Researcher: The target is an SCP2 domain-containing protein from Myxococcia, and the binder is a nanobody, each numbered sequentially along its chain.

Target: MADSVDSIEGALDWLPKRFHSVAAADVSAVYLVELAGPGGGAFWLRIDDGRLSVGEGRTPAPDVVLRAAAPDFYGFLAGRENPDLLYMEERIVVEGSLSLALKLRVIFSASASS

Starting nanobody: QVQLQESGGGVVGPGGSLRLACAFSGRNIIVNFAAWFRQTPGEERDFVAAIYWSDGSASYGDFVEGRFTITRDNAKNTVNLQMNFLKPEDTADYYCAAIIAAEGEEPGAYWGQGTQVTVSS

This is the structural model for those sequences.
Amino acid sequence: MADSVDSIEGALDWLPKRFHSVAAADVSAVYLVELAGPGGGAFWLRIDDGRLSVGEGRTPAPDVVLRAAAPDFYGFLAGRENPDLLYMEERIVVEGSLSLALKLRVIFSASASS
Amino acid sequence: QVQLQESGGGVVGPGGSLRLACAFSGRNIIVNFAAWFRQTPGEERDFVAAIYWSDGSASYGDFVEGRFTITRDNAKNTVNLQMNFLKPEDTADYYCAAIIAAEGEEPGAYWGQGTQVTVSS
Repeated sequence: MADSVDSIEGALDWLPKRFHSVAAADVSAVYLVELAGPGGGAFWLRIDDGRLSVGEGRTPAPDVVLRAAAPDFYGFLAGRENPDLLYMEERIVVEGSLSLALKLRVIFSASASS
Repeated sequence: QVQLQESGGGVVGPGGSLRLACAFSGRNIIVNFAAWFRQTPGEERDFVAAIYWSDGSASYGDFVEGRFTITRDNAKNTVNLQMNFLKPEDTADYYCAAIIAAEGEEPGAYWGQGTQVTVSS
């Protein structure tokens, strides 16, 4: 079966399945993700005490905002794109804590979730 | 205070080799990630290679086709790019880039000034 994400609904289903609570143990933050183009939209995720919550739409006062073209961000979720390279290439724009943004790669890696 | 300095560029014939180096300066720096990009005038930068400092895992742009190797040297705070079987299409300015946390600072992105590689007959 294809293991891909191409919509906000798909992302919200995907993220909890790939969440690694041990890697997230020292994170307490709200992320807002704003995706442009086809399959885009906004969603948020909250990490607290090793737990993940997600939801569609925007949220007030996030700790970090990520902006990207939807295909680039979904490429990161699918493992086709390296998010640190996307950041260096300005294909992901980060407002707020880069430290928190950098943790997303290891928090949502392809490894088995715990 | 973090600075990146590339070296090793030059002129070489087709099929030749060059080794680029990038030195990271700064007190008590922690390198997360380093990469090489290249750019020809009037074009966007192309991804060449990247390496994570923690485990040394590396990735390469499609055009590399196994000809280049990125390595890191933790003791010297350098990242290197070994370029073999060079083609005229590899002619470009090569830029080193990294995500680095300087002493007492949040991590950030840093870029070098570039080193020219010219492949000509």

How does it sit?

Modeller: The structures here are computed, and so is every effect on binding; none is measured. The nanobody covers a largely helical patch. Its F33, F47 and A50 meet target L85, F37 meets E89, and Y52 hydrogen-bonds to N82, D84 and R105. In CDR3, I99 lies against target D84, M88 and L102, E106 hydrogen-bonds to target S99, and P107 rests on S99 and L102. Binder A109 and W111 also touch M88.

Researcher: What does E106->D do in CDR3?

Modeller: Predicted affinity is essentially unchanged. Aspartate keeps the charge but is a carbon shorter, and the hydrogen bond to target S99 fades to a slight touch. That bond seems dispensable here. The starting design remains the parent sequence.

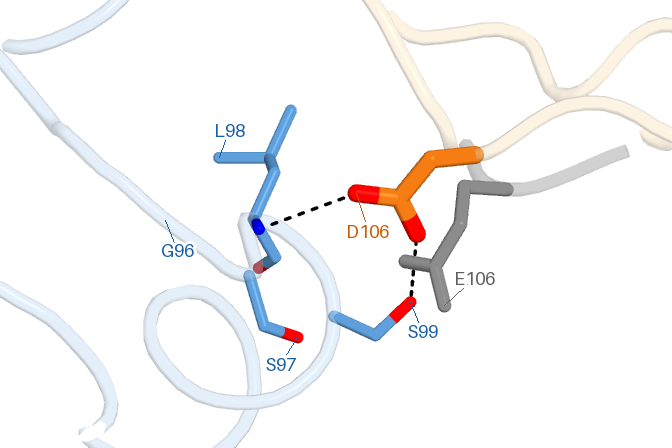
E106->D beside target S97, L98 and S99, with the old side chain gray, the new one orange and the target's residues blue. Only one of the repeated predictions is pictured each time, with dashes for its possible hydrogen bonds; the text follows the consensus of the predictions, so the two can differ.

Researcher: What about N32->I in CDR1 with I99->K in CDR3?

Modeller: Predicted affinity falls sharply, and neither mutation is kept. Binder residue 32 moves from grazing target D84 to touching L98. K99 forms a salt bridge with target E90 and contacts Y87 and M88, but gives up D84 and L102. The whole pose shifts, pulling binder F33 off D84 and L85, so the salt bridge may come at the expense of the original fit.

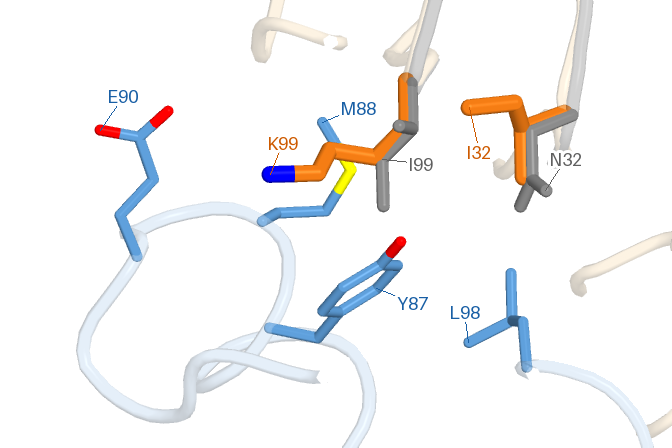
I99->K and N32->I with target Y87, M88, E90 and L98, the old binder laid onto the new pose.

Researcher: And F33->S in CDR1?

Modeller: Predicted affinity rises, and this becomes the parent sequence. The phenylalanine lay against target D84 and L85; serine leaves L85 but hydrogen-bonds to D84. Binder N32 now bonds to D84 too, and A35 reaches target M88. A small hydroxyl probably suits the carboxylate better than a ring does, and may let the neighbors settle closer.

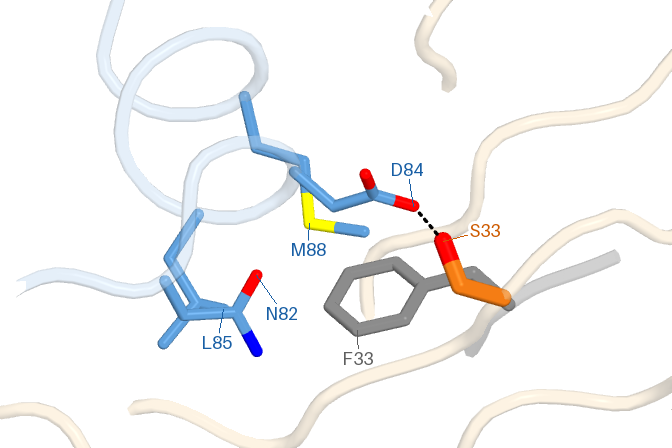
F33->S with target N82, D84, L85 and M88.

Researcher: How does P107->F fare in CDR3?

Modeller: It leaves predicted affinity about level, so the parent sequence stands. Proline and phenylalanine both lie against target L98, S99 and L102. There appears to be room for the larger ring, but it finds no new partner.

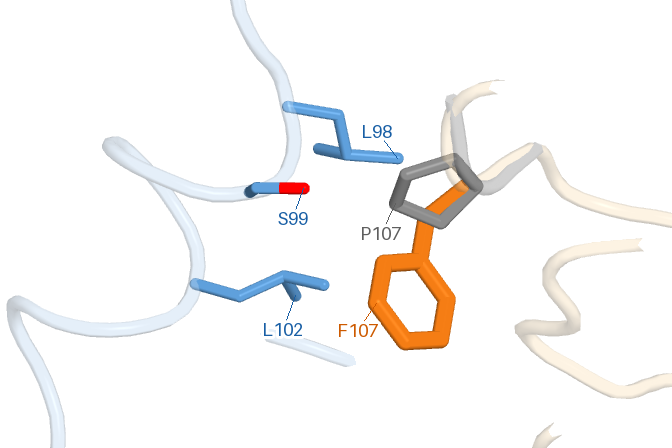
P107->F with target L98, S99 and L102.

Researcher: What happens with N32->H plus Y52->W in CDR2?

Modeller: The pair increases predicted affinity and enters the parent sequence. Binder H32 keeps the hydrogen bond to target D84 and adds contact with L102, as suits a ring with polar nitrogens. W52 gives up tyrosine's bonds to target N82 and R105, but still covers them and D84, and extends to P83. Broader contact may explain the gain, though neither mutation can be credited separately.

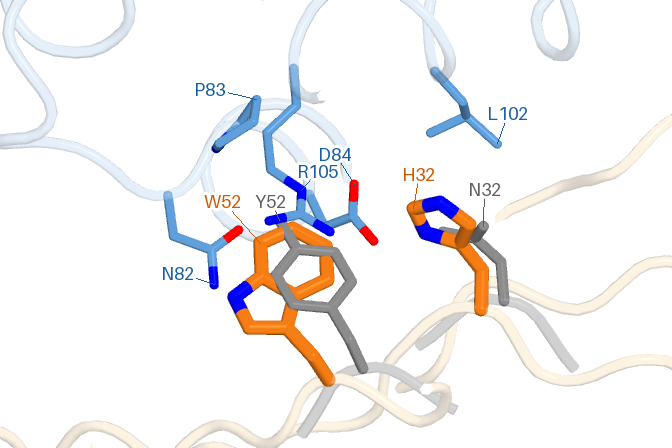
Y52->W and N32->H with target N82, P83, D84, L102 and R105.

Researcher: What does I99->T do?

Modeller: Predicted affinity drops steeply, so isoleucine stays. It spans target D84, Y87, M88 and L102, whereas the smaller, more polar threonine reaches only M88. Binder H32 gains a bond to target R105, but W52 leaves D84 and E106 loses its bond to the target S99 backbone. This single mutation suggests that the isoleucine fills a central hydrophobic space.

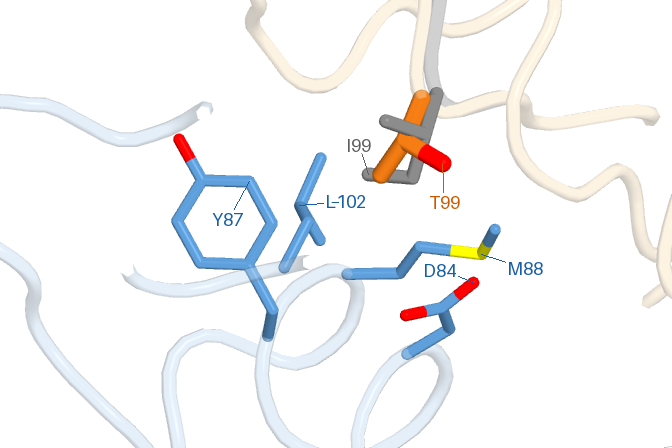
I99->T with target D84, Y87, M88 and L102.

Researcher: How about H32->M together with A97->I and P107->S in CDR3?

Modeller: There is a large decrease in predicted affinity, and the mutant is dropped. Binder M32 touches target R105 instead of holding D84 and L102. S107 only grazes target S99, abandoning the leucines on either side. I97 still meets target M88, but binder W111 no longer does. Polar and hydrophobic contacts go together, so the cause cannot be assigned.

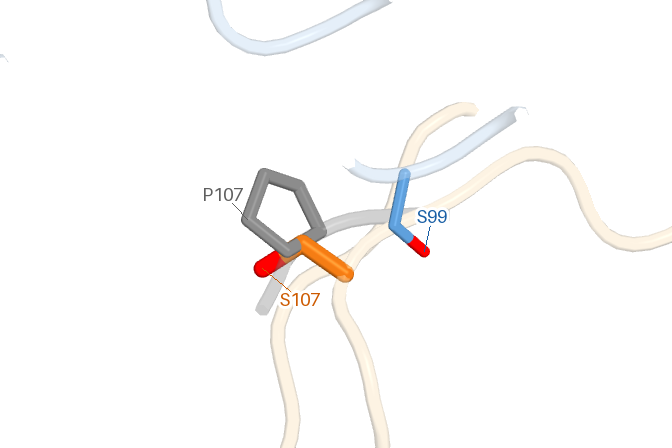
P107->S near target S99, the old binder laid onto the new pose.

Researcher: And S33->Y, A50->V and G108->K, across all three CDRs?

Modeller: Predicted affinity falls a long way, and the parent sequence is retained. In it, S33 bonds to target D84, A50 touches L85 and G108 skims L98. Each replacement is bulkier, so crowding is plausible, but the mutant cannot be placed reliably enough to read its contacts.

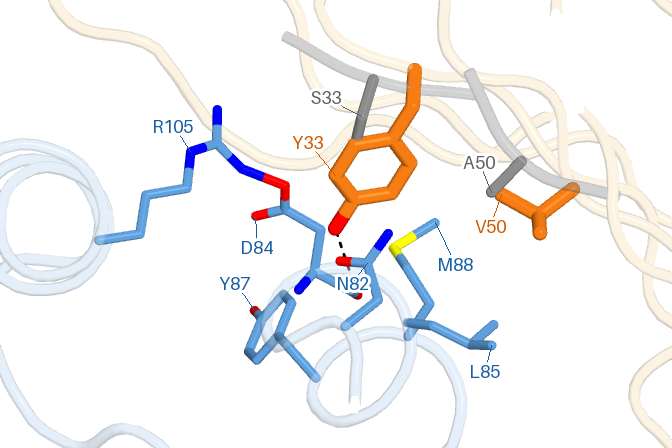
S33->Y and A50->V with target N82, D84, L85, Y87, M88 and R105.

Researcher: What comes of E106->F?

Modeller: It decreases predicted affinity and is not kept. Glutamate bonds to target S99, including its backbone; phenylalanine cannot, and finds no lasting contact. Binder P107 also slips off target S99 and L102, and A97 off M88. The cost may lie in unsettling the loop as much as in the lost bonds.

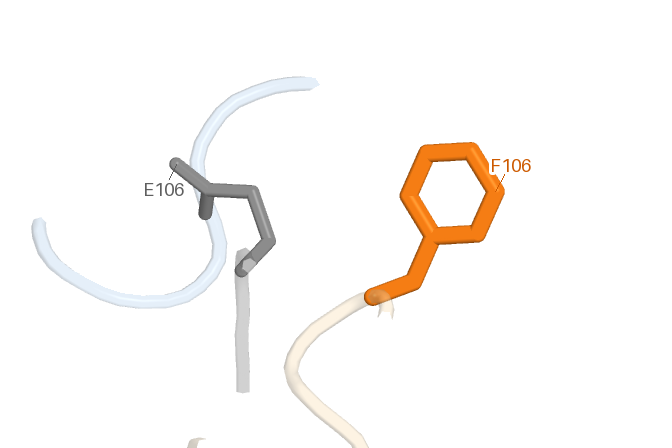
E106->F, the old binder laid onto the new pose, with no target residue close enough to draw.

Researcher: What about A97->L with E106->V?

Modeller: Predicted affinity decreases greatly, leaving the parent sequence in place. Leucine adds bulk where binder A97 meets target M88, and valine removes the group that bonds to target S99. No dependable pose emerges, so any structural explanation is a guess.

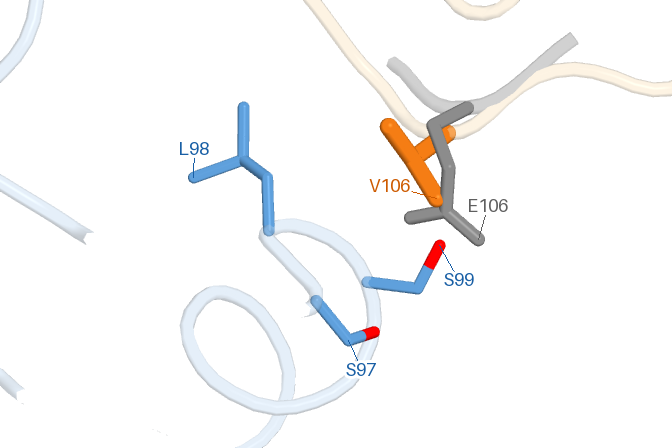
E106->V with target S97, L98 and S99, the mutant laid onto the earlier design's pose.

Researcher: And A97->P with A98->G, at the base of CDR3?

Modeller: Predicted affinity falls heavily, and both alanines stay. Binder residue 97 still touches target M88 and residue 98 still grazes it, though F37 loses its contact there. That hardly explains so large a fall. Proline restricts the backbone and glycine loosens it, so the loop's footing may suffer.

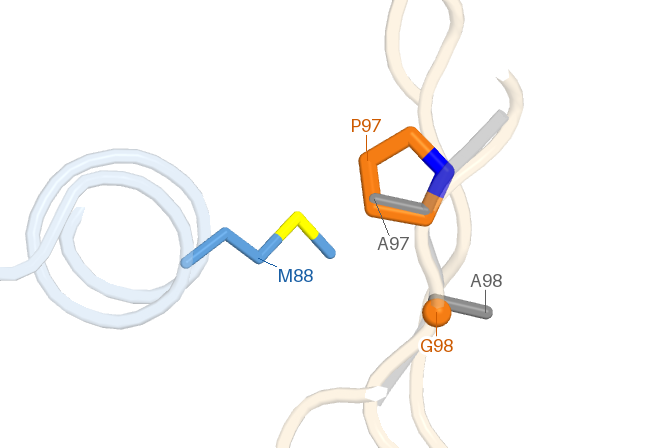
A97->P and A98->G with target M88.

Researcher: What is the effect of W52->Y, E106->P and P107->F?

Modeller: Predicted affinity holds roughly steady, and the parent sequence does not change. Binder Y52 regains bonds to target N82 and R105 while leaving P83. P106 has no stable contact, F107 covers the same target residues as the proline did, and A97 leaves target M88. Gains and losses may cancel, but the bonds from binder position 106 are evidently not indispensable.

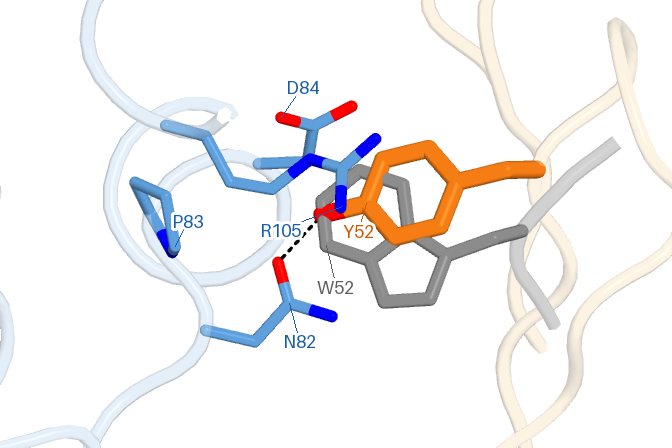
W52->Y with target N82, P83, D84 and R105.

Researcher: How do H32->Y, I99->L and P107->W fare?

Modeller: They bring a large fall in predicted affinity and are discarded. Binder Y32 keeps target L102 but loses the D84 bond, and L99, branched differently from isoleucine, loses L102. W107 trades its target S99 contact for Y87 and a bond to the L98 backbone. Binder A35 and F37 leave target M88, and W52 leaves P83, suggesting a poorer overall fit.

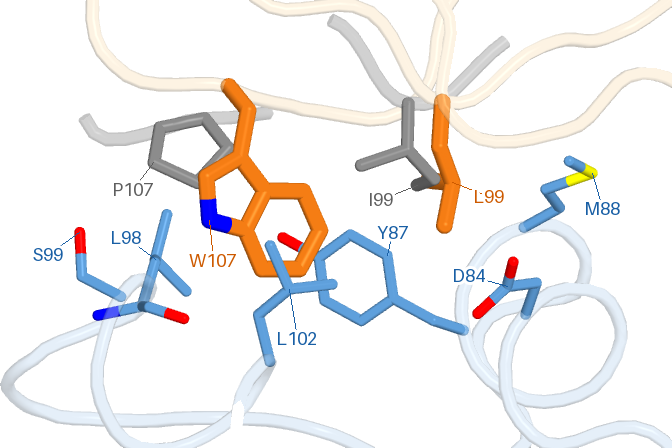
I99->L and P107->W with target D84, Y87, M88, L98, S99 and L102.

Researcher: What about A97->Y with G108->R?

Modeller: Predicted affinity drops far below that of the parent sequence, which stays. Large side chains replace an alanine against target M88 and a glycine at the edge of target L98. They may not fit, but the mutant's position is too uncertain to tell.

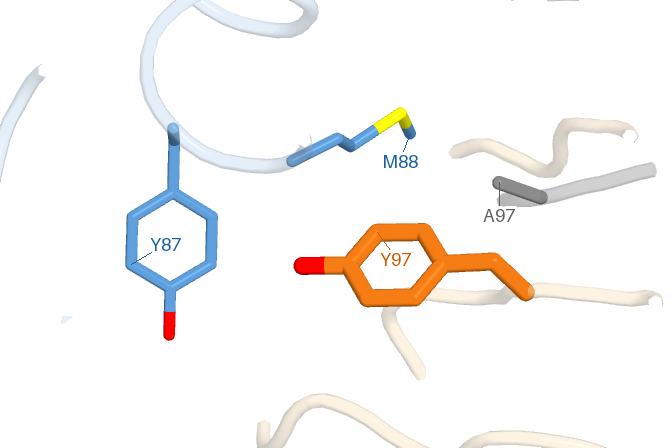
A97->Y with target Y87 and M88.

Researcher: And A98->V by itself?

Modeller: Predicted affinity falls, so alanine is kept. Either residue only brushes target M88, and the contacts do not explain the result. Valine's branching might disturb the base of CDR3.

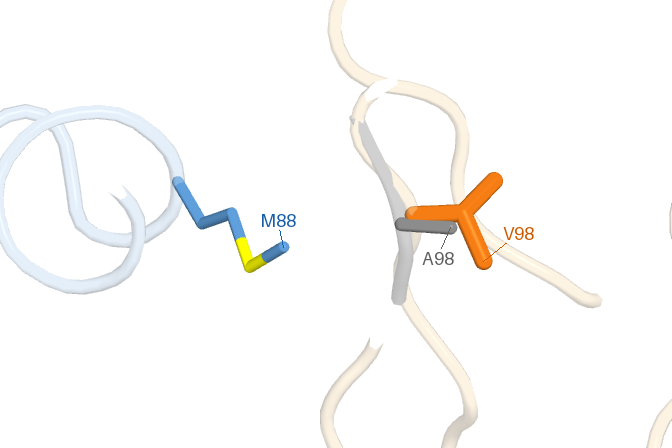
A98->V with target M88.

Researcher: What happens with W52->P, E106->D and P107->F?

Modeller: Predicted affinity increases, making this the parent sequence. Glutamate bonded only to target S99, whereas binder D106 bonds to target S97 and S99 and to the backbone of L98 and S99. A short carboxylate is well suited to such hydroxyls and backbone amides where a loop enters a helix. F107 covers target L98, S99 and L102, and W111 gains a bond to the M88 backbone. Meanwhile P52 gives up tryptophan's contacts, and binder F37, A50 and A109 lose contact with target M88, L85 and Y87, respectively. E106->D and P107->F are each neutral alone in earlier parent sequences, so the gain may depend on the combination.

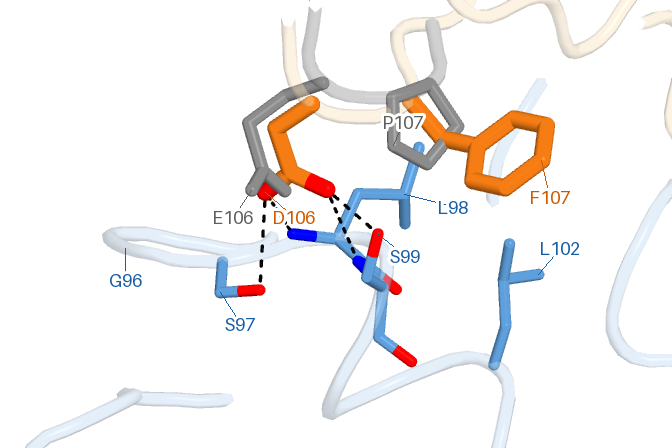
E106->D and P107->F with target G96, S97, L98, S99 and L102.

Researcher: What does A34->V in CDR1 do with A97->Y?

Modeller: Predicted affinity decreases sharply, and neither is adopted. Binder V34 grazes target M88 as alanine did, while Y97 keeps M88 and adds a bond to Y87. The pose shifts, giving binder R45 a salt bridge with target E90 but breaking the bonds from H32 and S33 to D84. The added bulk probably pushes the nanobody out of register.

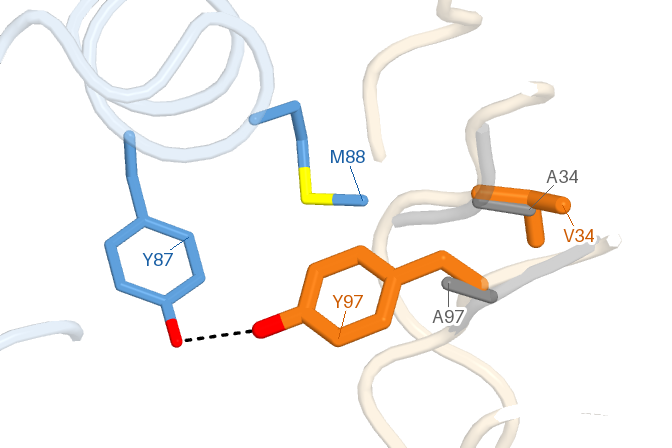
A97->Y and A34->V with target Y87 and M88, the old binder laid onto the new pose.

Researcher: How about D106->S, F107->S and G108->D?

Modeller: The fall in predicted affinity is large, so the parent sequence holds. Binder S106 only skims target S97 and S99, losing aspartate's network. S107 bonds to target S99 but leaves L98 and L102, and D108 bonds to Y87. Binder H32 and I99 also lose L102. The new bonds, and some contacts regained elsewhere, apparently cannot replace that network and the hydrophobic cover.

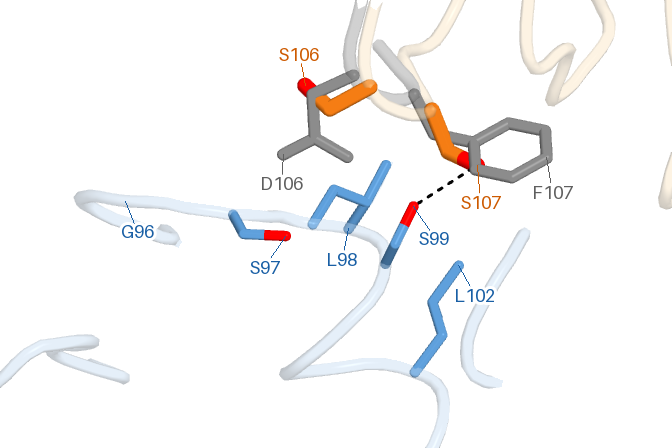
D106->S and F107->S with target G96, S97, L98, S99 and L102.

Researcher: And D106->S with G108->Y and A109->Y?

Modeller: Predicted affinity decreases, and the mutant is set aside. Binder S106 again loses the network, and Y108 grazes target L98 just as glycine did. Y109 turns slight contacts with target Y87, M88 and L98 into firm ones and bonds to the Y87 backbone. Binder R45 pairs with target E90, but S33 loses its D84 bond and F47 leaves L85. The gains seem not to cover the losses.

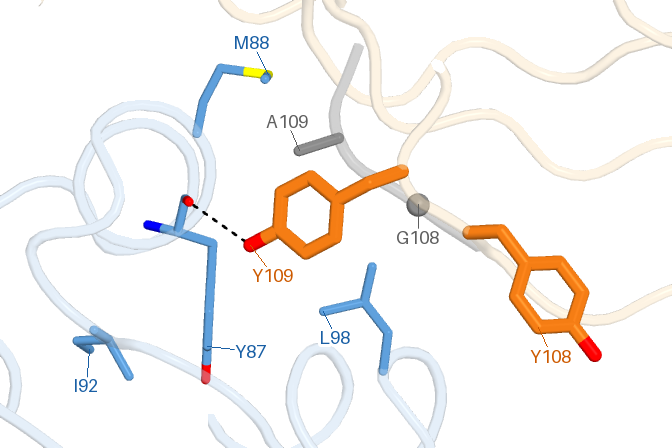
A109->Y and G108->Y with target Y87, M88, I92 and L98.

Researcher: Which design comes out best overall?

Modeller: The one carrying N32->H, F33->S, Y52->P, E106->D and P107->F. Its predicted affinity rises far above the starting design's, and its interface is modelled with confidence.

Final nanobody: QVQLQESGGGVVGPGGSLRLACAFSGRNIIVHSAAWFRQTPGEERDFVAAIPWSDGSASYGDFVEGRFTITRDNAKNTVNLQMNFLKPEDTADYYCAAIIAAEGEDFGAYWGQGTQVTVSS

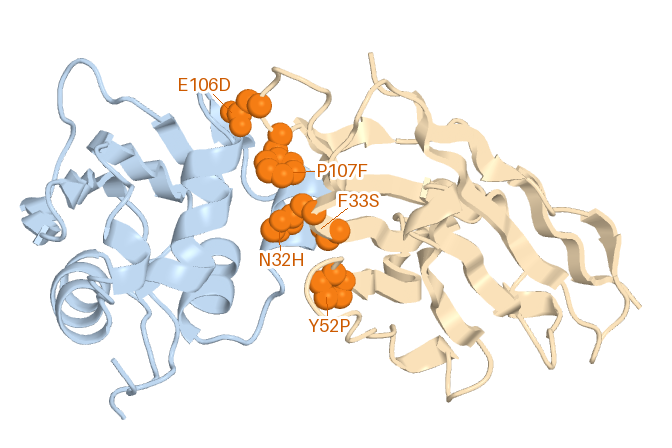
The whole final complex, target pale blue and binder pale orange, with side chains that differ from the start as orange spheres.

Researcher: So what does this target want from a binder?

Modeller: The predictions favor a hydrophobic center with hydrogen bonds on either side. Binder I99 spans target D84, Y87, M88 and L102, with small A35 and A97 and the W111 ring around M88, and framework F37 and F47 against E89 and L85. On one side, target D84 is best served by compact hydrogen-bond donors, binder H32 and S33. On the other, target residues 97 to 99 suit binder D106, at least alongside P52 and F107. Binder position 107 does well with proline or phenylalanine over target L98 and L102, while contact from position 52 appears optional.

The predictions disfavor a smaller, polar residue at binder position 99, and replacing the alanines at 97 and 98, although 97 only ever changes alongside other mutations. They also argue against giving up the D84 bonds or the cover on L102 for new contacts elsewhere: every mutant that gains a salt bridge to target E90 has lower predicted affinity.